# Shaping a minibinder for a Staphylococcus Panacea domain

An isoleucine sits on a helix of this Panacea domain-containing protein from Staphylococcus, a nonpolar spot in a site rich in glutamates and aspartates. A 63-residue minibinder faces that site with its second and third helices.

Target sequence: MKNDITAISIANYLIIEEYEVNNLYLQKLLYYLQNNYMYKNDGKLLFEDKIQKWKLGPVVPDVYHAFKENGTSNITEPYQQYDIKIDNGSLTIKEKNDELPEDIKEFINFAMIDLIKYDKFELVNRTHKHPEWAKYEKEILNGSKNLEYDYKALYEYFKKYPKKLLVSIDE

Starting binder: SPLAEAIMRSLFARLAASETDAETDQLRKESRQHYLAGELSEDDYREFLEATARKDSEIDAAQ

Computed backbone of the complex, before any changes:
């Protein structure tokens, strides 16, 4: 199921696996998982969702809104996604199966060994130093909306500075 | 440490007996709780994660 994986699918996996995350932490982890995946897979994306530049760093808006009602509390319930189909003008809605491929689960679990060593605010501070956020700091702090991270720029940056990915490369 | 050795012995025995993804998922969660509690080293935890990944592949191939 190739690229049917959404950022919410990854978030749900973290929650079902009982990684202790709130919405803020979840967003930083998704950013690092995406960039670690691109690094290890020649720029291929883990999820197609765009990541936006917010005041507290990278955010996937669909994930933010899916878990917004948890406030700052740790999230304990996955978010049910739906597939929407139009067949001959008729609308059908079916619950999405968020089961991830085993190689994706393995990637996540190994990357998380290192990523859970960093608390959410430390990750915020580190993301603020990445050029894709830092170059737009004034616009972000002045409330500009919908600024997106450029995945090509992120890939090139982390190819040059792989230690910034916070995950052991030789592992 | 003797505690880590006992935990690993138990985890590996239960992994060997596992036949479903649900069983391996549960063991993975338990190993993480031991690791976060300081009862397993990072090397032990990585070793067990590698073993669960291999077991998951074996279970998938048997399907």
């Amino acid at each position: 199921m190739k690229n049917d994986i959404t950022a919410i699918s990854i978030a749900n996996y973290l929650i079902i696996e009982e990684y202790e995350v709130n919405n803020l932490y979840l967003q930083k982890l998704l950013y690092y998982l995406q960039n670690n995946y691109m690094y290890k897979n020649d720029g291929k994306l883990l999820f197609e969702d765009k990541i936006q530049k917010w005041k507290l760093g990278p955010v996937v808006p669909d994930v933010y809104h899916a878990f917004k009602e948890n406030g700052t509390s740790n999230i304990t319930e996955p978010y049910q996604q739906y597939d929407i189909k139009i067949d001959n003008g008729s609308l059908t809605i079916k619950e999405k199966n968020d089961e991830l491929p085993e190689d994706i689960k393995e990637f996540i679990n190994f990357a998380m060994i290192d990523l859970i060593k960093y608390d959410k605010f430390e990750l915020v501070n580190r993301t603020h130093k990445h050029p894709e956020w830092a170059k737009y700091e004034k616009e972000i702090l002045n409330g500009s909306k919908n600024l997106e991270y450029d995945y090509k720029a992120l890939y090139e940056y982390f190819k040059k500075y792989p230690k910034k990915l916070l995950v052991s490369i030789d592992e | 440490s003797p505690l880590a050795e006992a935990i690993m012995r138990s985890l590996f025995a239960r992994l060997a007996a596992s036949e479903t993804d649900a069983e391996t998922d549960q063991l993975r969660k338990e190993s993480r709780q031991h690791y976060l509690a300081g009862e397993l080293s990072e090397d032990d935890y990585r070793e067990f994660l590698e073993a669960t990944a291999r077991k998951d592949s074996e279970i998938d191939a048997a399907q």

Each variant mutates the binder and is compared with the working design, the best sequence up to that point. All the complexes are modeled, so both contacts and binding outcomes are predictions rather than measurements.

## 1. K29E

The model suggests that K29E leaves affinity lower than before. On binder helix 2, K29 forms a salt bridge with the target's E18, rests against E17 and E18, and hydrogen-bonds to the backbone of I16. The variant has no reliable pose, but glutamate would plausibly turn attraction into repulsion.

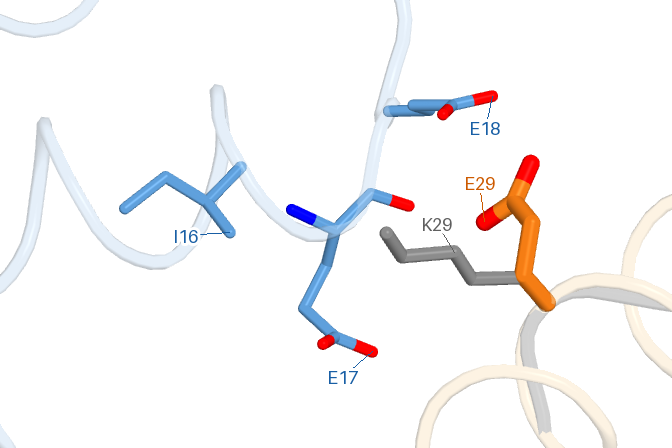
K29E overlaid on the earlier pose, with the old side chain gray, the new one orange and target residues I16, E17 and E18 blue. Here and below, any dashes link polar atoms that lie close in one sampled model; the text goes by what most predictions agree on, which may be fewer bonds.

## 2. R46H

The R46H variant is predicted to associate less readily than the working design. R46, on binder helix 3, lies against the target's I113 and pairs with D114. The model cannot place the variant with confidence, though a shorter, mostly neutral histidine seems unlikely to keep that salt bridge.

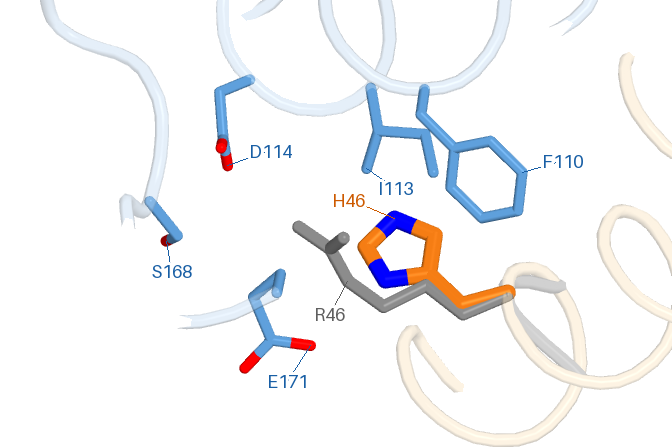
R46H on the earlier pose, with target residues F110, I113 and D114.

## 3. R46L

Next comes R46L, and predicted binding is diminished. Leucine could in principle preserve the nonpolar contact with the target's I113, but it has no charge to offer D114. With no dependable pose, that explanation remains an inference.

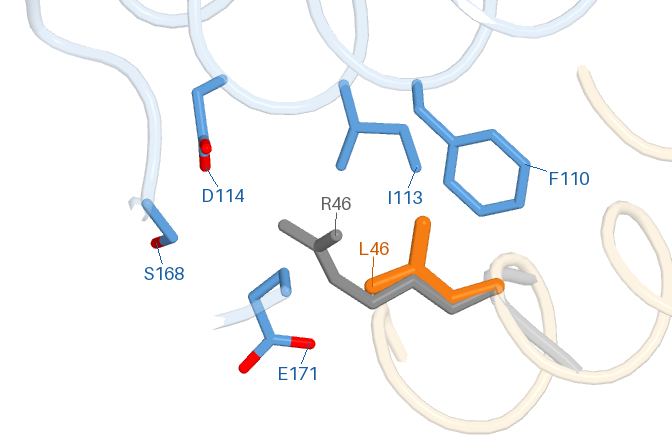
R46L overlaid near target residues F110, I113 and D114.

## 4. L49R

Per the model, L49R probably lowers affinity. L49, on binder helix 3, nestles against the target's N109, F110 and I113. The variant's placement is uncertain, but a charged group would likely be costly to bury in this largely nonpolar patch.

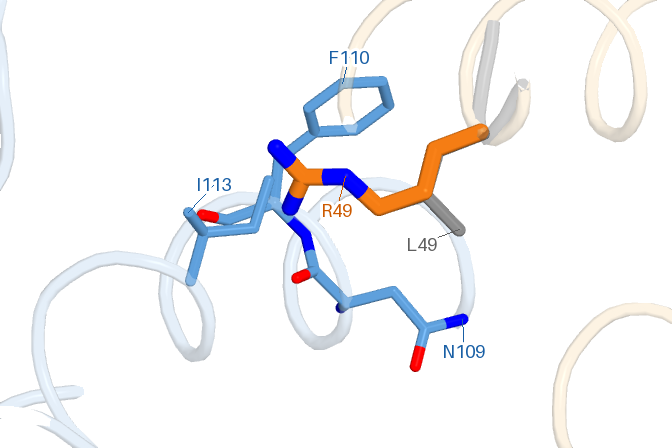
L49R on the earlier pose, with target residues N109, F110 and I113.

## 5. R28Q

The model suggests that R28Q reduces affinity. R28 reaches from binder helix 2 to form a salt bridge with the target's E17. No clear binding mode emerges for the variant, and the likely cost is the charge, which glutamine lacks despite being polar.

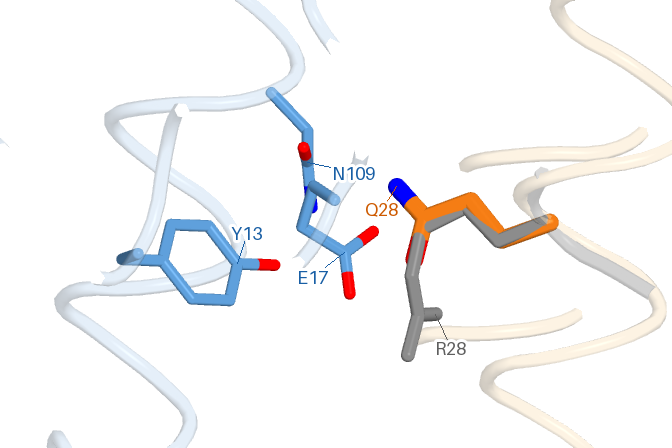
R28Q overlaid near target residues Y13, E17 and N109.

## 6. R46F

With R46F, the binder is expected to associate less readily. An aromatic ring might cover the target's I113, but it cannot form arginine's salt bridge with D114, and the model settles on no convincing pose. Histidine, leucine and phenylalanine all fall short, suggesting that arginine's charge or flexible reach matters here.

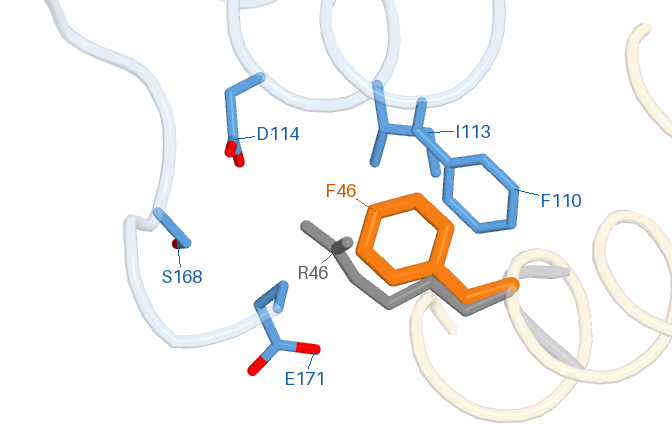
R46F on the earlier pose, with target residues F110, I113 and D114.

## 7. K29L

Here the mutation is K29L, which weakens computed binding. Leucine lacks the amino group that lysine offers to the target's E18 and the backbone of I16. The new contacts are unresolved, but since both removing and reversing the charge hurt, the positive charge itself appears useful.

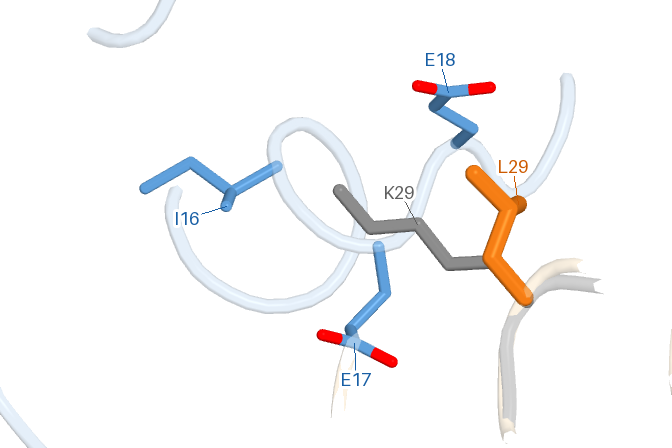
K29L overlaid near target residues I16, E17 and E18.

## 8. R32Y

According to the model, R32Y probably costs affinity. On binder helix 2, R32 forms a salt bridge with the target's E17, hydrogen-bonds to its backbone and to Y19, and leans on both residues. The variant cannot be placed reliably, and a rigid, neutral tyrosine presumably struggles to reproduce that network.

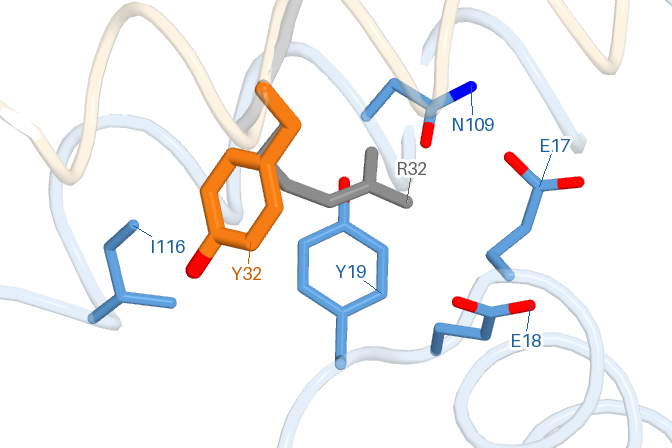
R32Y on the earlier pose, with target residues E17, E18 and Y19.

## 9. Y35I

The model puts affinity lower with Y35I. Y35, on binder helix 2, only grazes the target's I113, I116 and K117, and the variant yields no trustworthy pose. Such light contacts do not explain the loss.

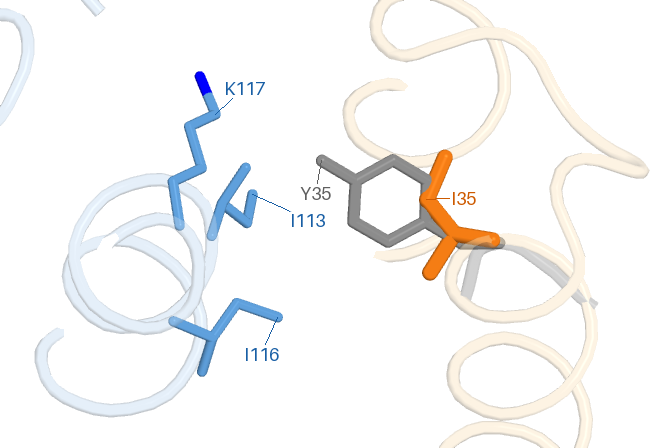
Y35I overlaid near target residues I113, I116 and K117.

## 10. L49A

The L49A variant is predicted to bind less readily than the working design, which is still the starting sequence. Its geometry is uncertain, but alanine is probably too small to cover the target's N109, F110 and I113 as leucine does. Together with L49R, this suggests a need for nonpolar bulk.

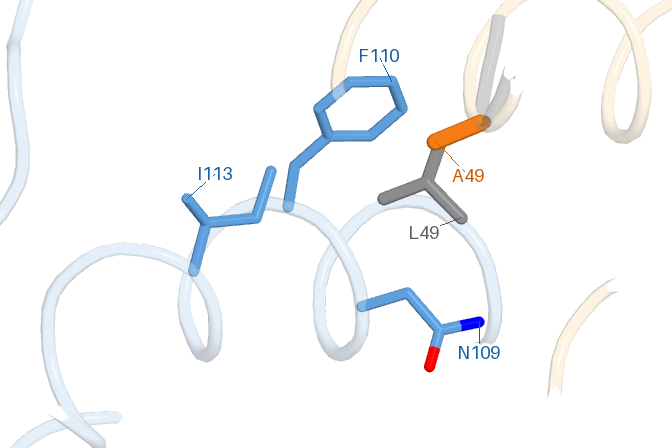
L49A on the earlier pose, with target residues N109, F110 and I113.

## 11. E42R

Next comes E42R, and predicted binding is greatly enhanced. E42, on binder helix 3, touches the target's I113 and pairs with K117, but sits close to the like-charged D114. Arginine keeps the I113 contact and forms salt bridges with the target's D114 and E171, so trading repulsion for attraction probably drives the gain.

The surroundings shift too. The binder's R32 now meets the target's I116, and the binder's Y35 lies against the target's K117 and hydrogen-bonds to the I113 backbone. In exchange, binder residues R46, L49 and D56 lose, respectively, the salt bridge to the target's D114 and packing against its N109 and E102. E42R joins the working design.

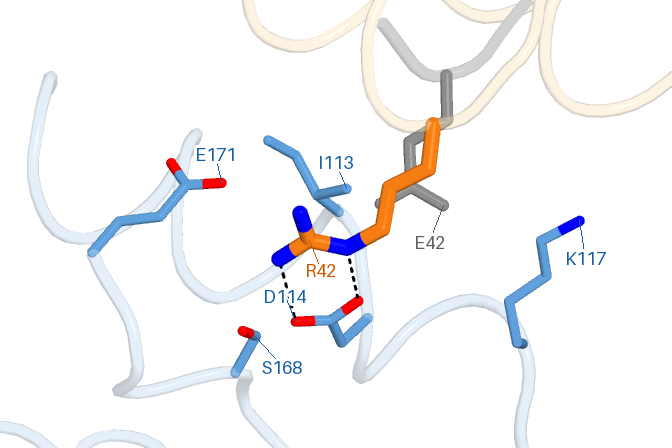
E42R with target residues I113, D114, K117 and E171.

## 12. R32V

Per the model, R32V probably lowers affinity sharply. In the working design, R32 hydrogen-bonds to the backbone of the target's E17 and rests on Y19 and I116. No firm pose is found for the variant, but valine is short and its side chain cannot donate a hydrogen bond. As with tyrosine, the loss points to a need for arginine's long reach and polar tip.

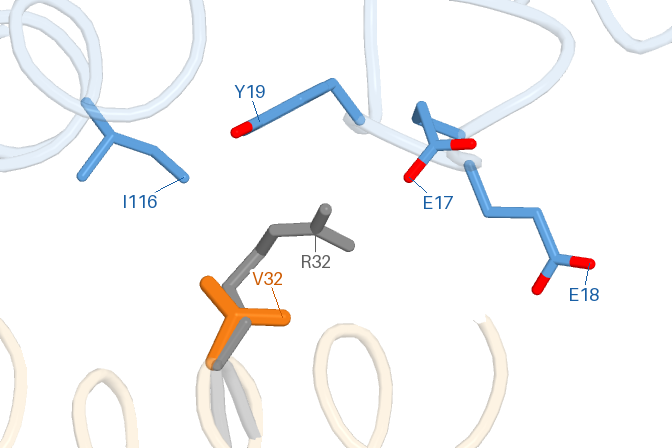
R32V overlaid near target residues E17, Y19 and I116.

## 13. S57R

The model suggests that S57R leaves affinity higher than before. S57, on binder helix 3, makes no lasting contact with the target, whereas arginine reaches the target's E106 and forms a salt bridge. That added pairing is the likely benefit, and S57R is carried forward alongside E42R.

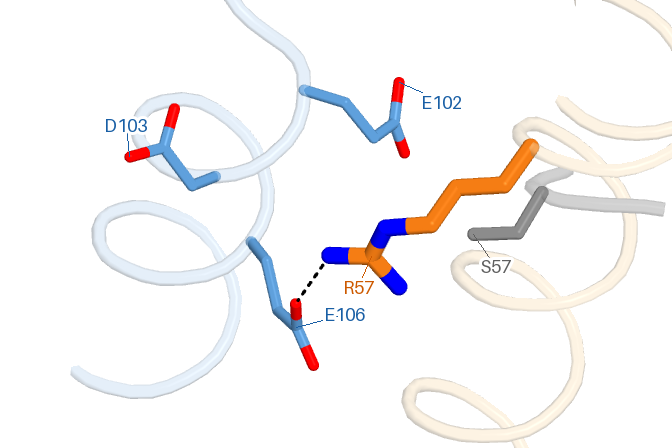
S57R with target residues E102, D103 and E106.

## 14. D25R

The D25R variant is predicted to associate far more readily than the working design. D25, on binder helix 2, holds a negative charge near the target's E17. Arginine instead forms a salt bridge with E17 and lies along both I16 and E17, plausibly relieving repulsion while adding contact.

Nearby, the binder's R32 gains a hydrogen bond to the backbone of the target's E18 and loses the one to Y19, while the binder's K29 stops packing against the target's E17. The working design becomes D25R/E42R/S57R.

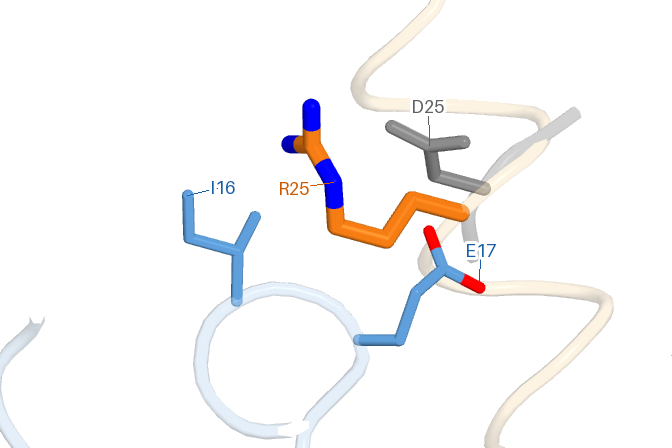
D25R with target residues I16 and E17.

## 15. D56N

Here the mutation is D56N, and computed binding is essentially unaffected. D56, on binder helix 3, sits near the like-charged E102 of the target. Asparagine removes the charge, touches E102 and hydrogen-bonds to it. These favorable-looking contacts do not explain the flat result, and the working design keeps D56.

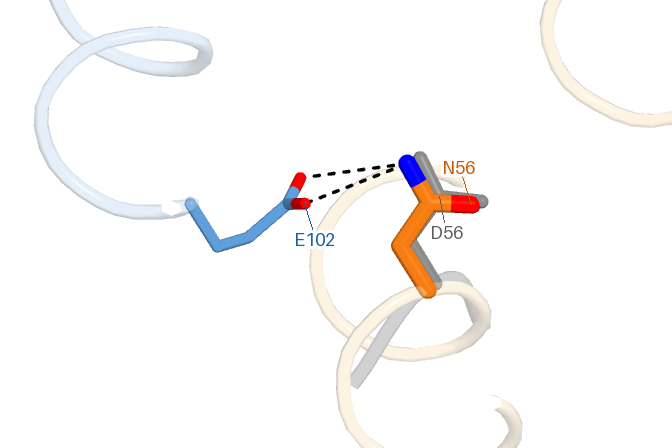
D56N with target residue E102.

## 16. D60Y

According to the model, D60Y probably does little to affinity. D60, toward the end of binder helix 3, is also near the target's E102, while tyrosine finds no consistent partner. Any repulsion at this edge may be too weak to matter, and D60 stays.

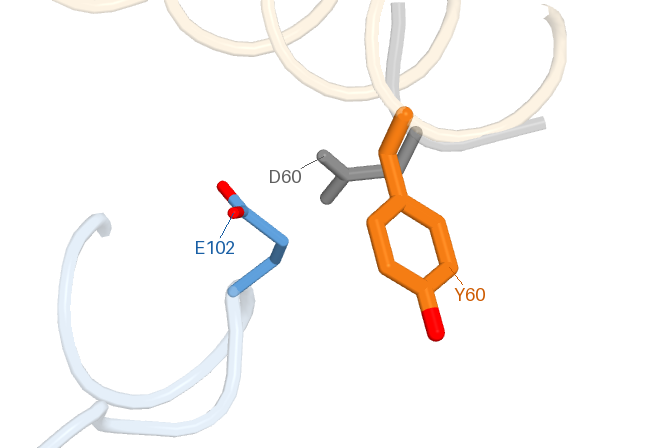
D60Y with target residue E102.

## 17. E50D

The model suggests that E50D leaves affinity about where it was. E50, on binder helix 3, rests against the target's F110, a contact the shorter aspartate does not maintain. The binder's L49 also loses touch with F110, but its Y35 gains contact with the target's I116 and its R46 pairs with the target's E171. These changes may offset one another, and E50 is retained.

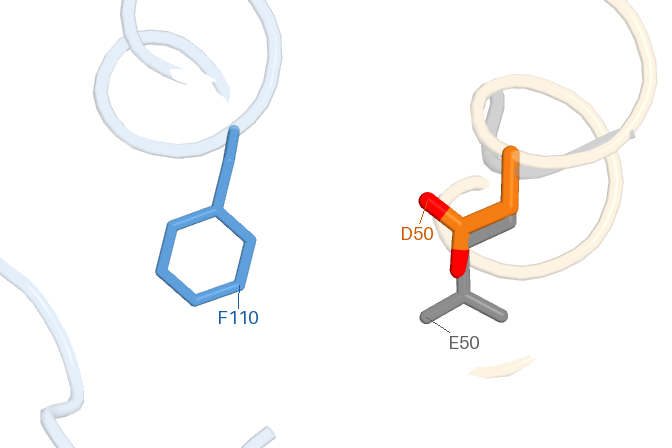
E50D with target residue F110.

## 18. E50M

The E50M variant is expected to associate about as readily as the working design. Methionine lies against the target's F110, as glutamate does, while the binder's R46 trades its own F110 contact for a salt bridge with the target's E171. A more nonpolar side chain seems to add little here, and the mutation is not kept.

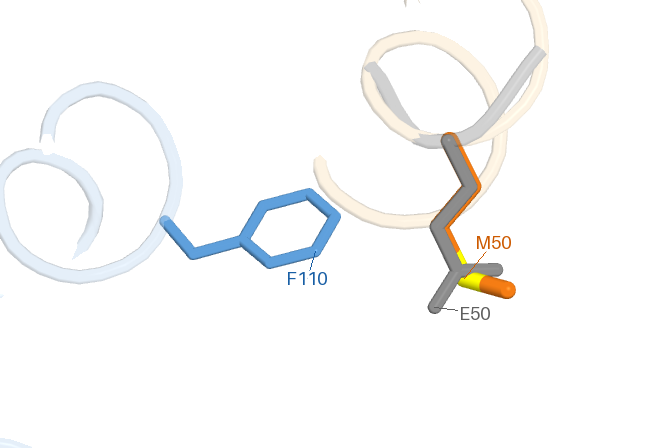
E50M with target residue F110.

## What this target wants from a binder

The best design overall is D25R/E42R/S57R, with a confidently modeled interface and far better predicted binding than the start.

Final binder: SPLAEAIMRSLFARLAASETDAETRQLRKESRQHYLAGELSRDDYREFLEATARKDREIDAAQ

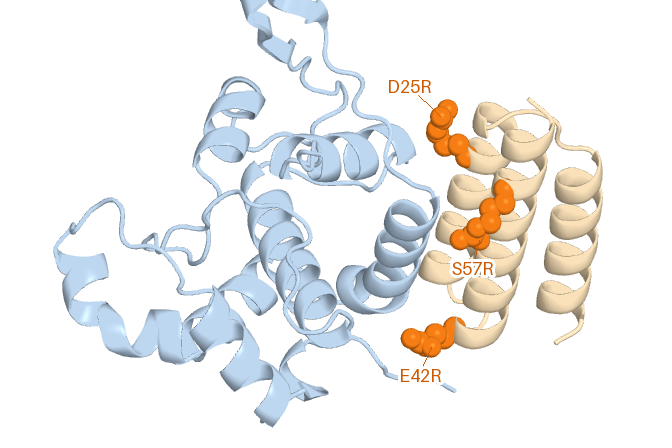
The whole final complex, with the target pale blue, the binder pale orange and the D25R/E42R/S57R side chains as orange spheres.

The predictions favor a nonpolar center surrounded by long, positively charged side chains. At the center, the binder's Y35, R42, Y45, R46 and L49 gather around the target's I113, with R46 and L49 also covering the target's F110. Leucine is preferred to alanine or arginine at position 49, and tyrosine to isoleucine at 35.

Around that center, the model favors arginine at binder positions 25 and 28 for the target's E17, and lysine at 29 for its E18. Arginine at 32 reaches the backbone of both those glutamates. On helix 3, arginine at 57 pairs with the target's E106, and arginine at 42 with its D114 and acidic tail (D170 in the final model). Position 46 also does best with arginine among the residues tried, although its original salt bridge is absent from the final complex.

The predictions argue against acidic residues at binder positions 25, 29 and 42, and against the neutral replacements tried at 28, 29, 32 and 46. Not every nearby like charge is costly, however: removing the acid at 56 or 60 makes little computed difference, and position 50 accepts glutamate, aspartate or methionine about equally.